# Designing a minibinder against shikimate kinase

The surface of shikimate kinase covered by this binder is built from several helices and the glycine-containing and charged loops between them. It mixes nonpolar side chains with acidic and basic ones, and an 86-residue helical minibinder lies across it.

Target sequence: MNIALIGFMGTGKTTVGKKLASRLNYKFVDLDQEIVAEDGREICEIFAQAGEDYFRDLETRVTAKIAQKDKQVIATGGGVVLREENIKNLKKNGFLVLLQATPEEILERTKSDDDRPLLDVEEPLAKIKKMLEERAEKYNCTPYQINTTGLTINEVVAEIINNEELTSDN

Starting binder: MRRRRVTREEREKIDRIFDYLERKGRGNYRRLIGEDVVEAIEESEEPLSMREVKRVFLEVMEKKMGPNFLDHLPDAVFLFLYSSDQ

Here is the predicted structure of the unmutated complex.
């Protein structure tokens, strides 16, 4: 069985995913890097040169291939939820865990990296809120949802590990 | 229609952002969107701050690659582009 992390950018899917994989003795897999390995181009080049529909088809094929393996923590790109087929493939042999954070927490994480105060937060905050609203229905595809606001990486990982449903299948 | 030229200070901001993207963002962003970024900045009436230049980068990425491309930026790159640091 696998654990796939979904969520908006800035919610720590890669960082949480690596720590979680280490704690479970699972392989960490970054799905976007698997797409890069399959296609040979970086993500930005695929989108710019071949377009989103090509990328989504490629993403679906790679997702299906990766999902067949076991004992993985899979960090996903934020757009994986845009196709129901990806959700079905990930659920067939695993659990989806949604990592959430408030728009304010996402902005606060930029401040923590630099220690400099933000000069004007209203415009960036409004943009993040809009993007989250546009994704909200798509993200509501799993009962396993973790609000990471105010939690450390270790606390998020502990919450996942302590969920008997996610970790009972040794 | 007459367009102003990018200032030296704006060029330095553009270069700083592209240098970061080349180190952390994977891919040759300067080749992919460099002209589009300059053109967008030249359409403004006033010289842009670093935050405003970063906003132009996000807008150009959305226009050139689609709104859903941003979902695939590494977290560090996304957070950098939304930060207000100089």
């Amino acid at each position: 069985m696998n654990i796939a992390l979904i969520g908006f950018m800035g919610t720590g899917k890669t960082t949480v995913g690596k720590k979680l994989a280490s704690r479970l003795n699972y392989k960490f897999v970054d799905l976007d890097q698997e797409i890069v390995a399959e296609d040979g181009r970086e993500i930005c080049e695929i989108f710019a040169q071949a377009g989103e529909d090509y990328f989504r088809d490629l993403e679906t094929r790679v997702t299906a291939k990766i999902a067949q393996k076991d004992k993985q923590v899979i960090a996903t790109g934020g757009g994986v939820v845009l196709r129901e087929e990806n959700i079905k493939n990930l659920k067939k042999n695993g659990f989806l865990v949604l990592l959430q954070a408030t728009p304010e927490e996402i902005l606060e994480r930029t401040k923590s990296d630099d220690d400099r105060p933000l000069l004007d937060v209203e415009e960036p905050l409004a943009k993040i809120k809009k993007m989250l609203e546009e994704r909200a229905e798509k993200y509501n595809c799993t009962p396993y949802q973790i609000n990471t606001t105010g939690l450390t990486i270790n606390e998020v990982v502990a919450e996942i590990i302590n969920n008997e449903e996610l970790t009972s299948d040794n | 229609m007459r367009r102003r030229r990018v200032t030296r200070e704006e060029r330095e901001k553009i270069d700083r952002i592209f240098d970061y993207l080349e180190r952390k963002g994977r891919g040759n962003y300067r080749r992919l969107i460099g002209e589009d970024v300059v053109e967008a900045i030249e359409e403004s009436e006033e010289p842009l701050s670093m935050r405003e230049v970063k906003r132009v980068f996000l807008e150009v990425m959305e226009k050139k690659m689609g709104p859903n491309f941003l979902d695939h930026l590494p977290d560090a790159v996304f957070l950098f582009l939304y930060s207000s640091d100089q």

All structures and effects here are computed: a prediction, not an experiment, decides each outcome. Every variant edits the binder and is compared with the working design, the best one so far. Edits come in pairs, so their separate effects can only be inferred.

## p.Phe78Tyr/p.Asp85Val

Phe78, in the binder's fifth helix, rests against target Phe8, Met9 and Ile128. Asp85, in the tail, only grazes target Arg116.

Predicted affinity falls. Tyr78 keeps target Met9 and reaches Met131 but loses the other two partners, while Val85 makes no lasting contact. The added hydroxyl may suit this nonpolar patch poorly. The starting design stays.

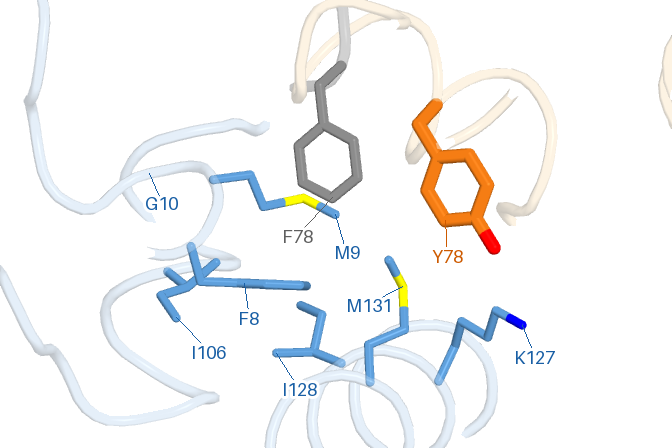
The p.Phe78Tyr edit near target Phe8, Met9, Ile128 and Met131, with the old side chain gray, the new one orange and target residues blue. Each close-up shows one of several predicted models, with close polar atoms joined by dashes; the discussion ignores those that don't recur across predictions.

## p.Arg55Phe/p.Met65Ser

Both positions lie in the third helix. Arg55 forms a salt bridge with target Glu123, and Met65 lies against target Cys44, Phe47 and Ala48.

The variant is a poorer predicted binder and is dropped. Phe55 cannot pair with a carboxylate, and the short Ser65 reaches only target Phe47. Either loss could be responsible.

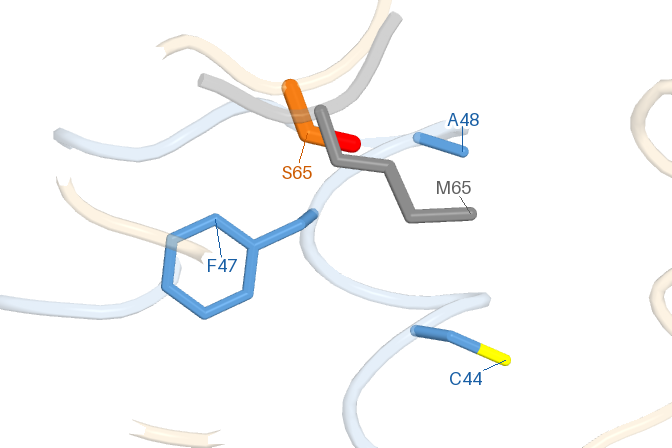
The p.Met65Ser edit beside target Cys44, Phe47 and Ala48.

## p.Leu70Phe/p.Gln86Asn

Leu70, in the fourth helix, contacts target Met131. The terminal Gln86 brushes target Arg116 and Leu119.

Predicted affinity rises, and this becomes the working design. The new side chains explain little, since Phe70 only skims target Met9 and Asn86 only skims target Arg116. The benefit may be indirect: binder Arg51 gains a salt bridge to target Glu123, and binder Ser84 a hydrogen bond to target Asp120.

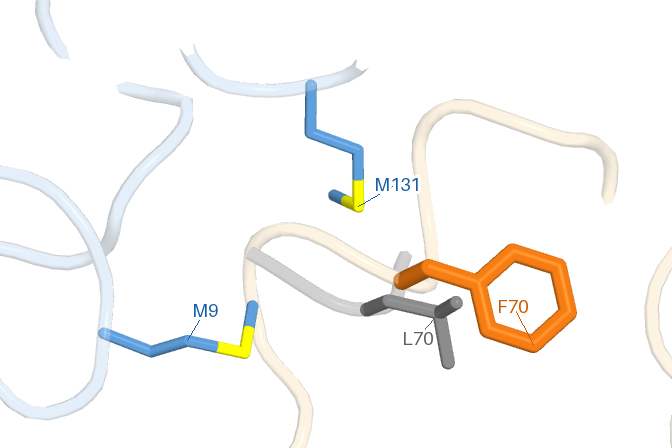
The p.Leu70Phe edit with target Met9 and Met131.

## p.Arg26Gln/p.Phe69Ala

Arg26, in a loop, pairs with target Glu42. Phe69, in the fourth helix, sits against target Ile43, Cys44 and Phe47.

This pair is a poorer predicted binder and is set aside. Gln26 loses the salt bridge, and Ala69 retains only target Phe47. Removing the ring probably leaves the nonpolar patch underfilled, though the charge pair disappears at the same time.

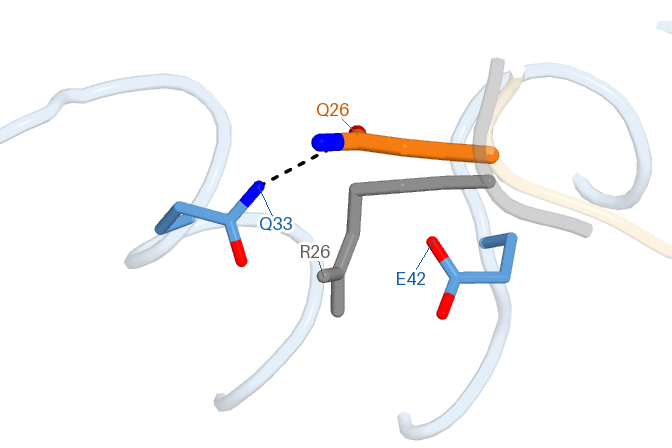
The p.Arg26Gln edit near target Gln33 and Glu42.

## p.Arg26His/p.Asp85Arg

Arg26 again starts paired with target Glu42. In the working design, Asp85 lies along target Leu118 and Leu119 and hydrogen-bonds to the backbone of Leu119 and Asp120.

Predicted affinity is about the same, so the working design is unchanged. His26 loses the salt bridge, and Arg85 trades the backbone bonds for a place beside the like-charged target Arg116. The contacts do not explain this tolerance, but it suggests that Phe69 was the costlier loss in the previous variant.

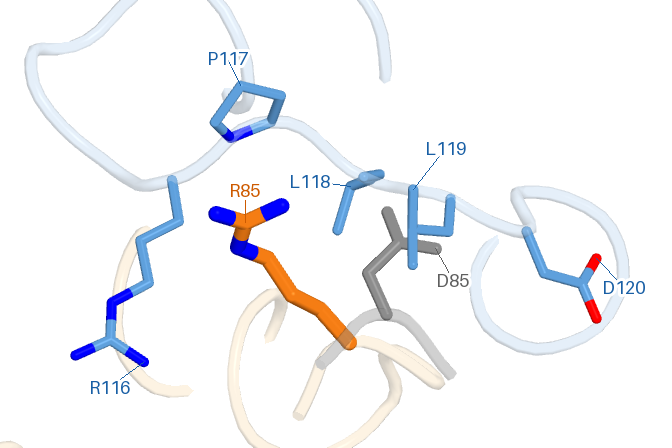
The p.Asp85Arg edit beside the target loop from Arg116 to Asp120.

## p.Arg51His/p.Asp71Thr

Arg51, in the third helix, bridges to target Asp120 and Glu123. Asp71, in the fourth, touches target Gly78 and Gly79, makes a backbone hydrogen bond to the former and pairs with target Arg135.

Predicted affinity falls, and neither edit is kept. His51 hardly reaches target Glu123, and Thr71 merely rests on target Gly78. Charge complementarity is lost at both sites, a likely cause that cannot be assigned to either alone.

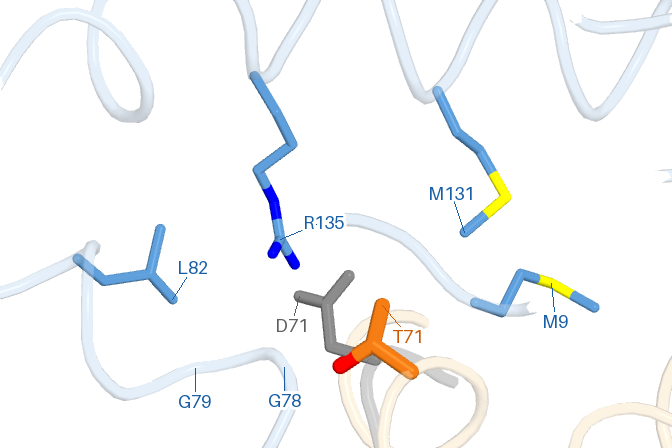
The p.Asp71Thr edit near target Gly78, Gly79 and Arg135.

## p.Gly27Tyr/p.Asp85Trp

Gly27, in a loop, makes only glancing contact with target Glu42, Cys44 and Glu45. Asp85 holds the target loop at Leu118 to Asp120.

The result is a far poorer predicted binder and is discarded. Tyr27 contacts all three of its neighbours and hydrogen-bonds to target Glu45, but binder Leu32 loses target Glu45 and Ala48. Trp85 finds no steady partner. The bulky rings may disturb how the binder sits, so new local contacts need not mean a better interface.

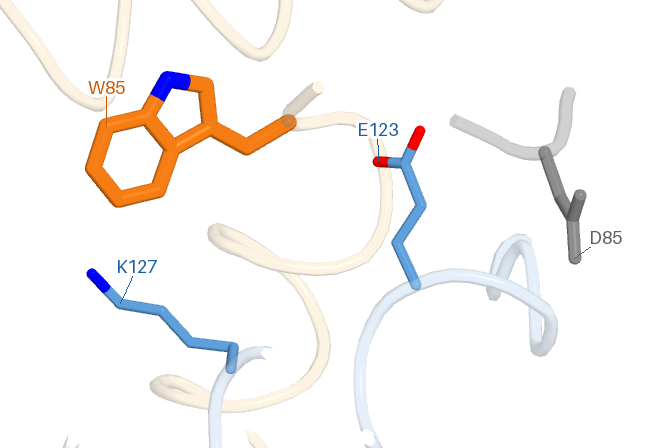
The p.Asp85Trp edit with target Glu123 and Lys127, the old binder being overlaid on the new pose.

## p.Arg31Asp/p.Leu79Ile

Arg31, in the second helix, pairs with target Glu45. Leu79, in the fifth, touches target Leu107, Thr110, Lys111, Leu118 and Pro124.

Predicted affinity holds roughly level, and the working design stays. Asp31 has no stable contact, so that salt bridge appears dispensable. Ile79 keeps target Leu107, Thr110 and Leu118 and adds Ile128, as might suit a conservative exchange.

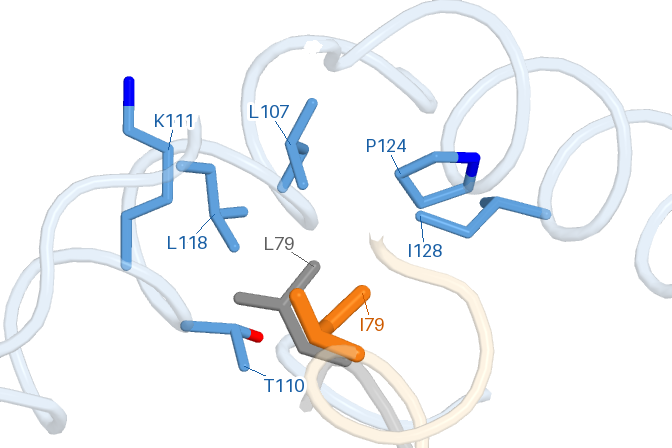
The p.Leu79Ile edit among target Leu107, Thr110, Lys111, Leu118, Pro124 and Ile128.

## p.Arg31Lys/p.Tyr82Arg

Arg31 starts from its salt bridge with target Glu45. Tyr82, in the fifth helix, lies against target Pro124 and Lys127.

Predicted affinity falls, and the pair is dropped. Lys31 loses the bridge, while Arg82 leaves target Pro124 and puts a positive charge beside target Lys127. Since losing the bridge was tolerated before, position 82 is the likelier cause.

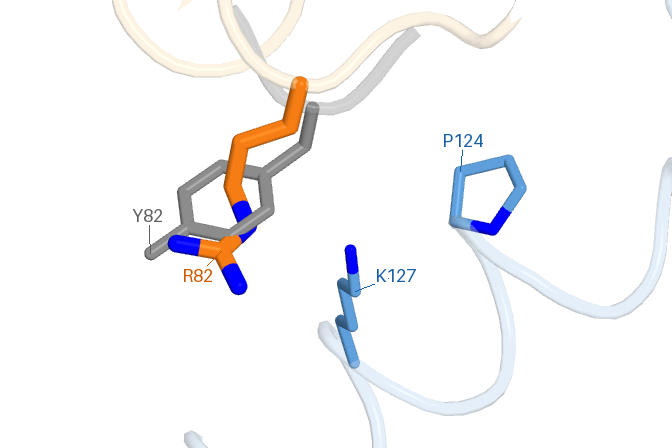
The p.Tyr82Arg edit beside target Pro124 and Lys127.

## p.Asp75Leu/p.Leu79Thr

These positions are a turn apart in the fifth helix. Asp75 touches target Met9, Gly10 and Thr110 and hydrogen-bonds to the Gly10 backbone. Leu79 lies among target Leu107, Thr110, Lys111, Leu118 and Pro124.

This variant is a better predicted binder and becomes the working design. Leu75 gives up the hydrogen bond but extends to target Ile106 and Arg109. Thr79 contacts target Leu107 and hydrogen-bonds to Thr110. Binder Lys24 also picks up target Asp113 and Asp114. Plausibly, leucine spares the cost of burying a charge while threonine supplies a matched polar contact, but neither is tested alone.

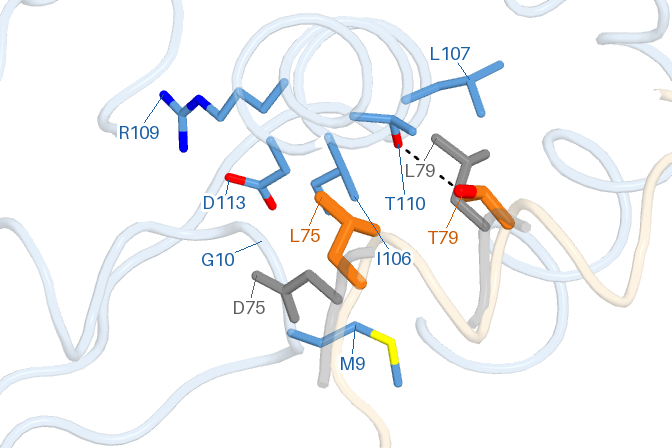
The p.Asp75Leu/p.Leu79Thr edits near target Met9, Gly10, Ile106, Leu107, Arg109 and Thr110.

## p.Phe69Lys/p.Leu73Val

Phe69 covers target Ile43, Cys44 and Phe47. Leu73, in the following loop, just brushes target Met9.

Predicted affinity falls sharply, and the edits are left behind. Val73 remains marginal, whereas Lys69 makes no lasting contact at all. A charged chain is probably a poor substitute for a ring on this nonpolar patch.

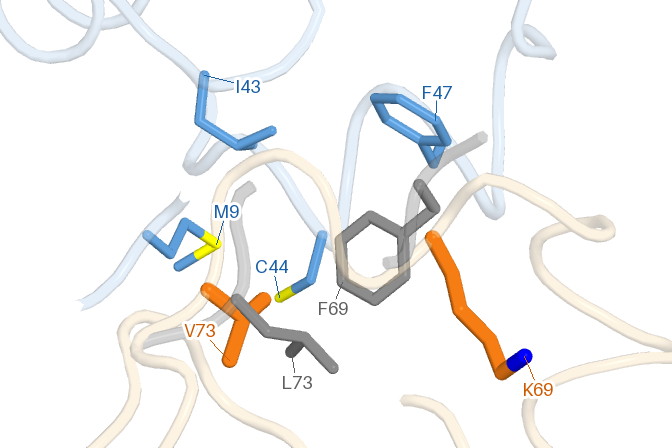
The p.Phe69Lys/p.Leu73Val edits with target Met9, Ile43, Cys44 and Phe47.

## p.Lys64Asn/p.Phe78Asn

Lys64, in the third helix, grazes target Phe47 and Ala48. Phe78 now sits among target Met9, Lys127, Ile128 and Met131.

A poorer predicted binder results, so the working design stands. Asn64 is as peripheral as the lysine, but Asn78 retains only target Met9. Lost nonpolar packing at position 78 is the likely explanation.

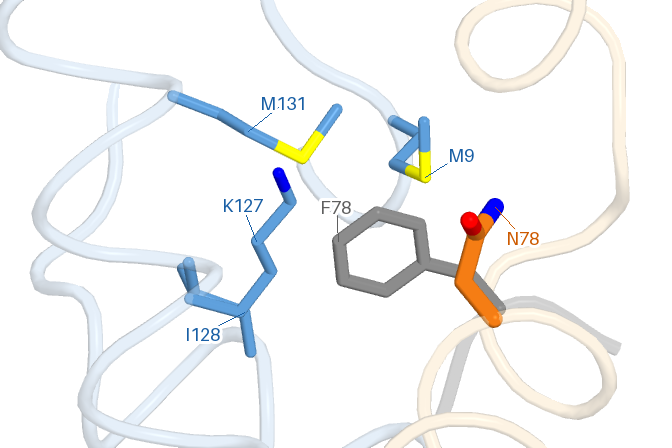
The p.Phe78Asn edit among target Met9, Lys127, Ile128 and Met131.

## p.Gly27His/p.Arg55Tyr

Gly27 lies lightly against target Glu42, Cys44 and Glu45, and Arg55 pairs with target Glu123.

Predicted affinity falls, and neither edit is carried forward. His27 presses on target Glu42 and Cys44, while binder Arg26 and Met65 lose their respective packing on those residues. Tyr55 has no steady partner. Both crowding at position 27 and the missing charge at 55 would agree with earlier variants.

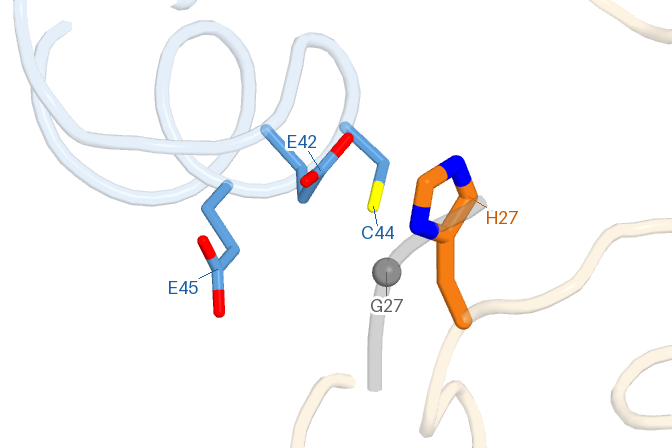
The p.Gly27His edit beside target Glu42, Cys44 and Glu45.

## p.Phe78Gly/p.Asn86His

Phe78 fills the space by target Met9, Lys127, Ile128 and Met131. Asn86 makes a backbone hydrogen bond to target Arg116.

The variant is a poorer predicted binder and is not kept. Gly78 loses its hold on the target, and His86 only grazes target Arg116. Binder Leu75 and Thr79 gain contacts nearby, apparently too little to replace the ring.

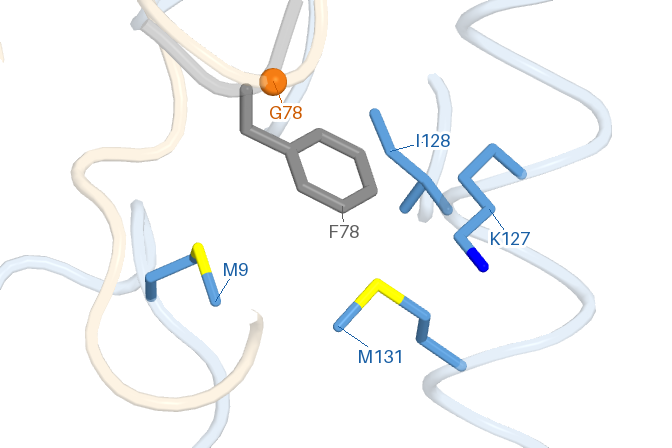
The p.Phe78Gly edit with target Met9, Lys127, Ile128 and Met131.

## p.Asn68Ser/p.Phe69Arg

Asn68, in the fourth helix, hydrogen-bonds to target Glu52 and Arg135 and touches target Leu82. Its neighbour Phe69 covers target Ile43, Cys44 and Phe47.

Predicted affinity falls steeply, and the working design is retained. Ser68 keeps only the bond to target Glu52, and Arg69 makes no stable contact. The resemblance to the Lys69 variant points to position 69, although the shorter Ser68 may add to the loss.

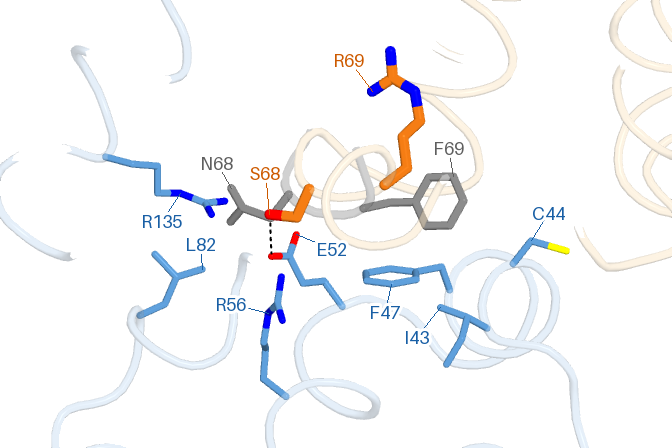
The p.Asn68Ser/p.Phe69Arg edits near target Ile43, Cys44, Phe47, Glu52, Leu82 and Arg135.

## The final design

The best design carries p.Leu70Phe/p.Asp75Leu/p.Leu79Thr/p.Gln86Asn. It is a far better predicted binder than the start, and its interface is modelled with confidence.

Final binder: MRRRRVTREEREKIDRIFDYLERKGRGNYRRLIGEDVVEAIEESEEPLSMREVKRVFLEVMEKKMGPNFFDHLPLAVFTFLYSSDN

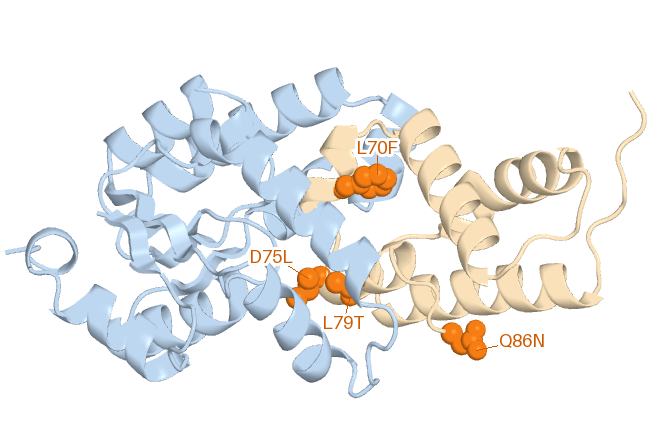
The whole final complex, with the target pale blue, the binder pale orange and side chains that differ from the start as orange spheres.

## What this target wants from a binder

The predictions favor phenylalanine on two largely nonpolar patches: binder position 69 against target Ile43, Cys44 and Phe47, and position 78 against target Met9, Ile128 and Met131. Binder Met65 helps cover the first patch. Beside the second, they favor the combination of a nonpolar Leu75 with Thr79, which hydrogen-bonds to target Thr110. Phe70 and Asn86 are also favored together, for unclear reasons.

Around these patches, the predictions support keeping binder Arg51 and Arg55 opposite target Asp120 and Glu123, Asn68 and Asp71 by target Arg135, and Tyr82 against target Pro124 and Lys127, though paired edits leave each contribution uncertain. Binder His72, hydrogen-bonded to target Asp32 and Arg56, is untested. The salt bridges from binder Arg26 and Arg31 appear less important.

The predictions argue most strongly against a positive charge at binder position 69. They also disfavor small side chains at 69, smaller or more polar ones at 78, arginine at 82, and rings at 27 or 55.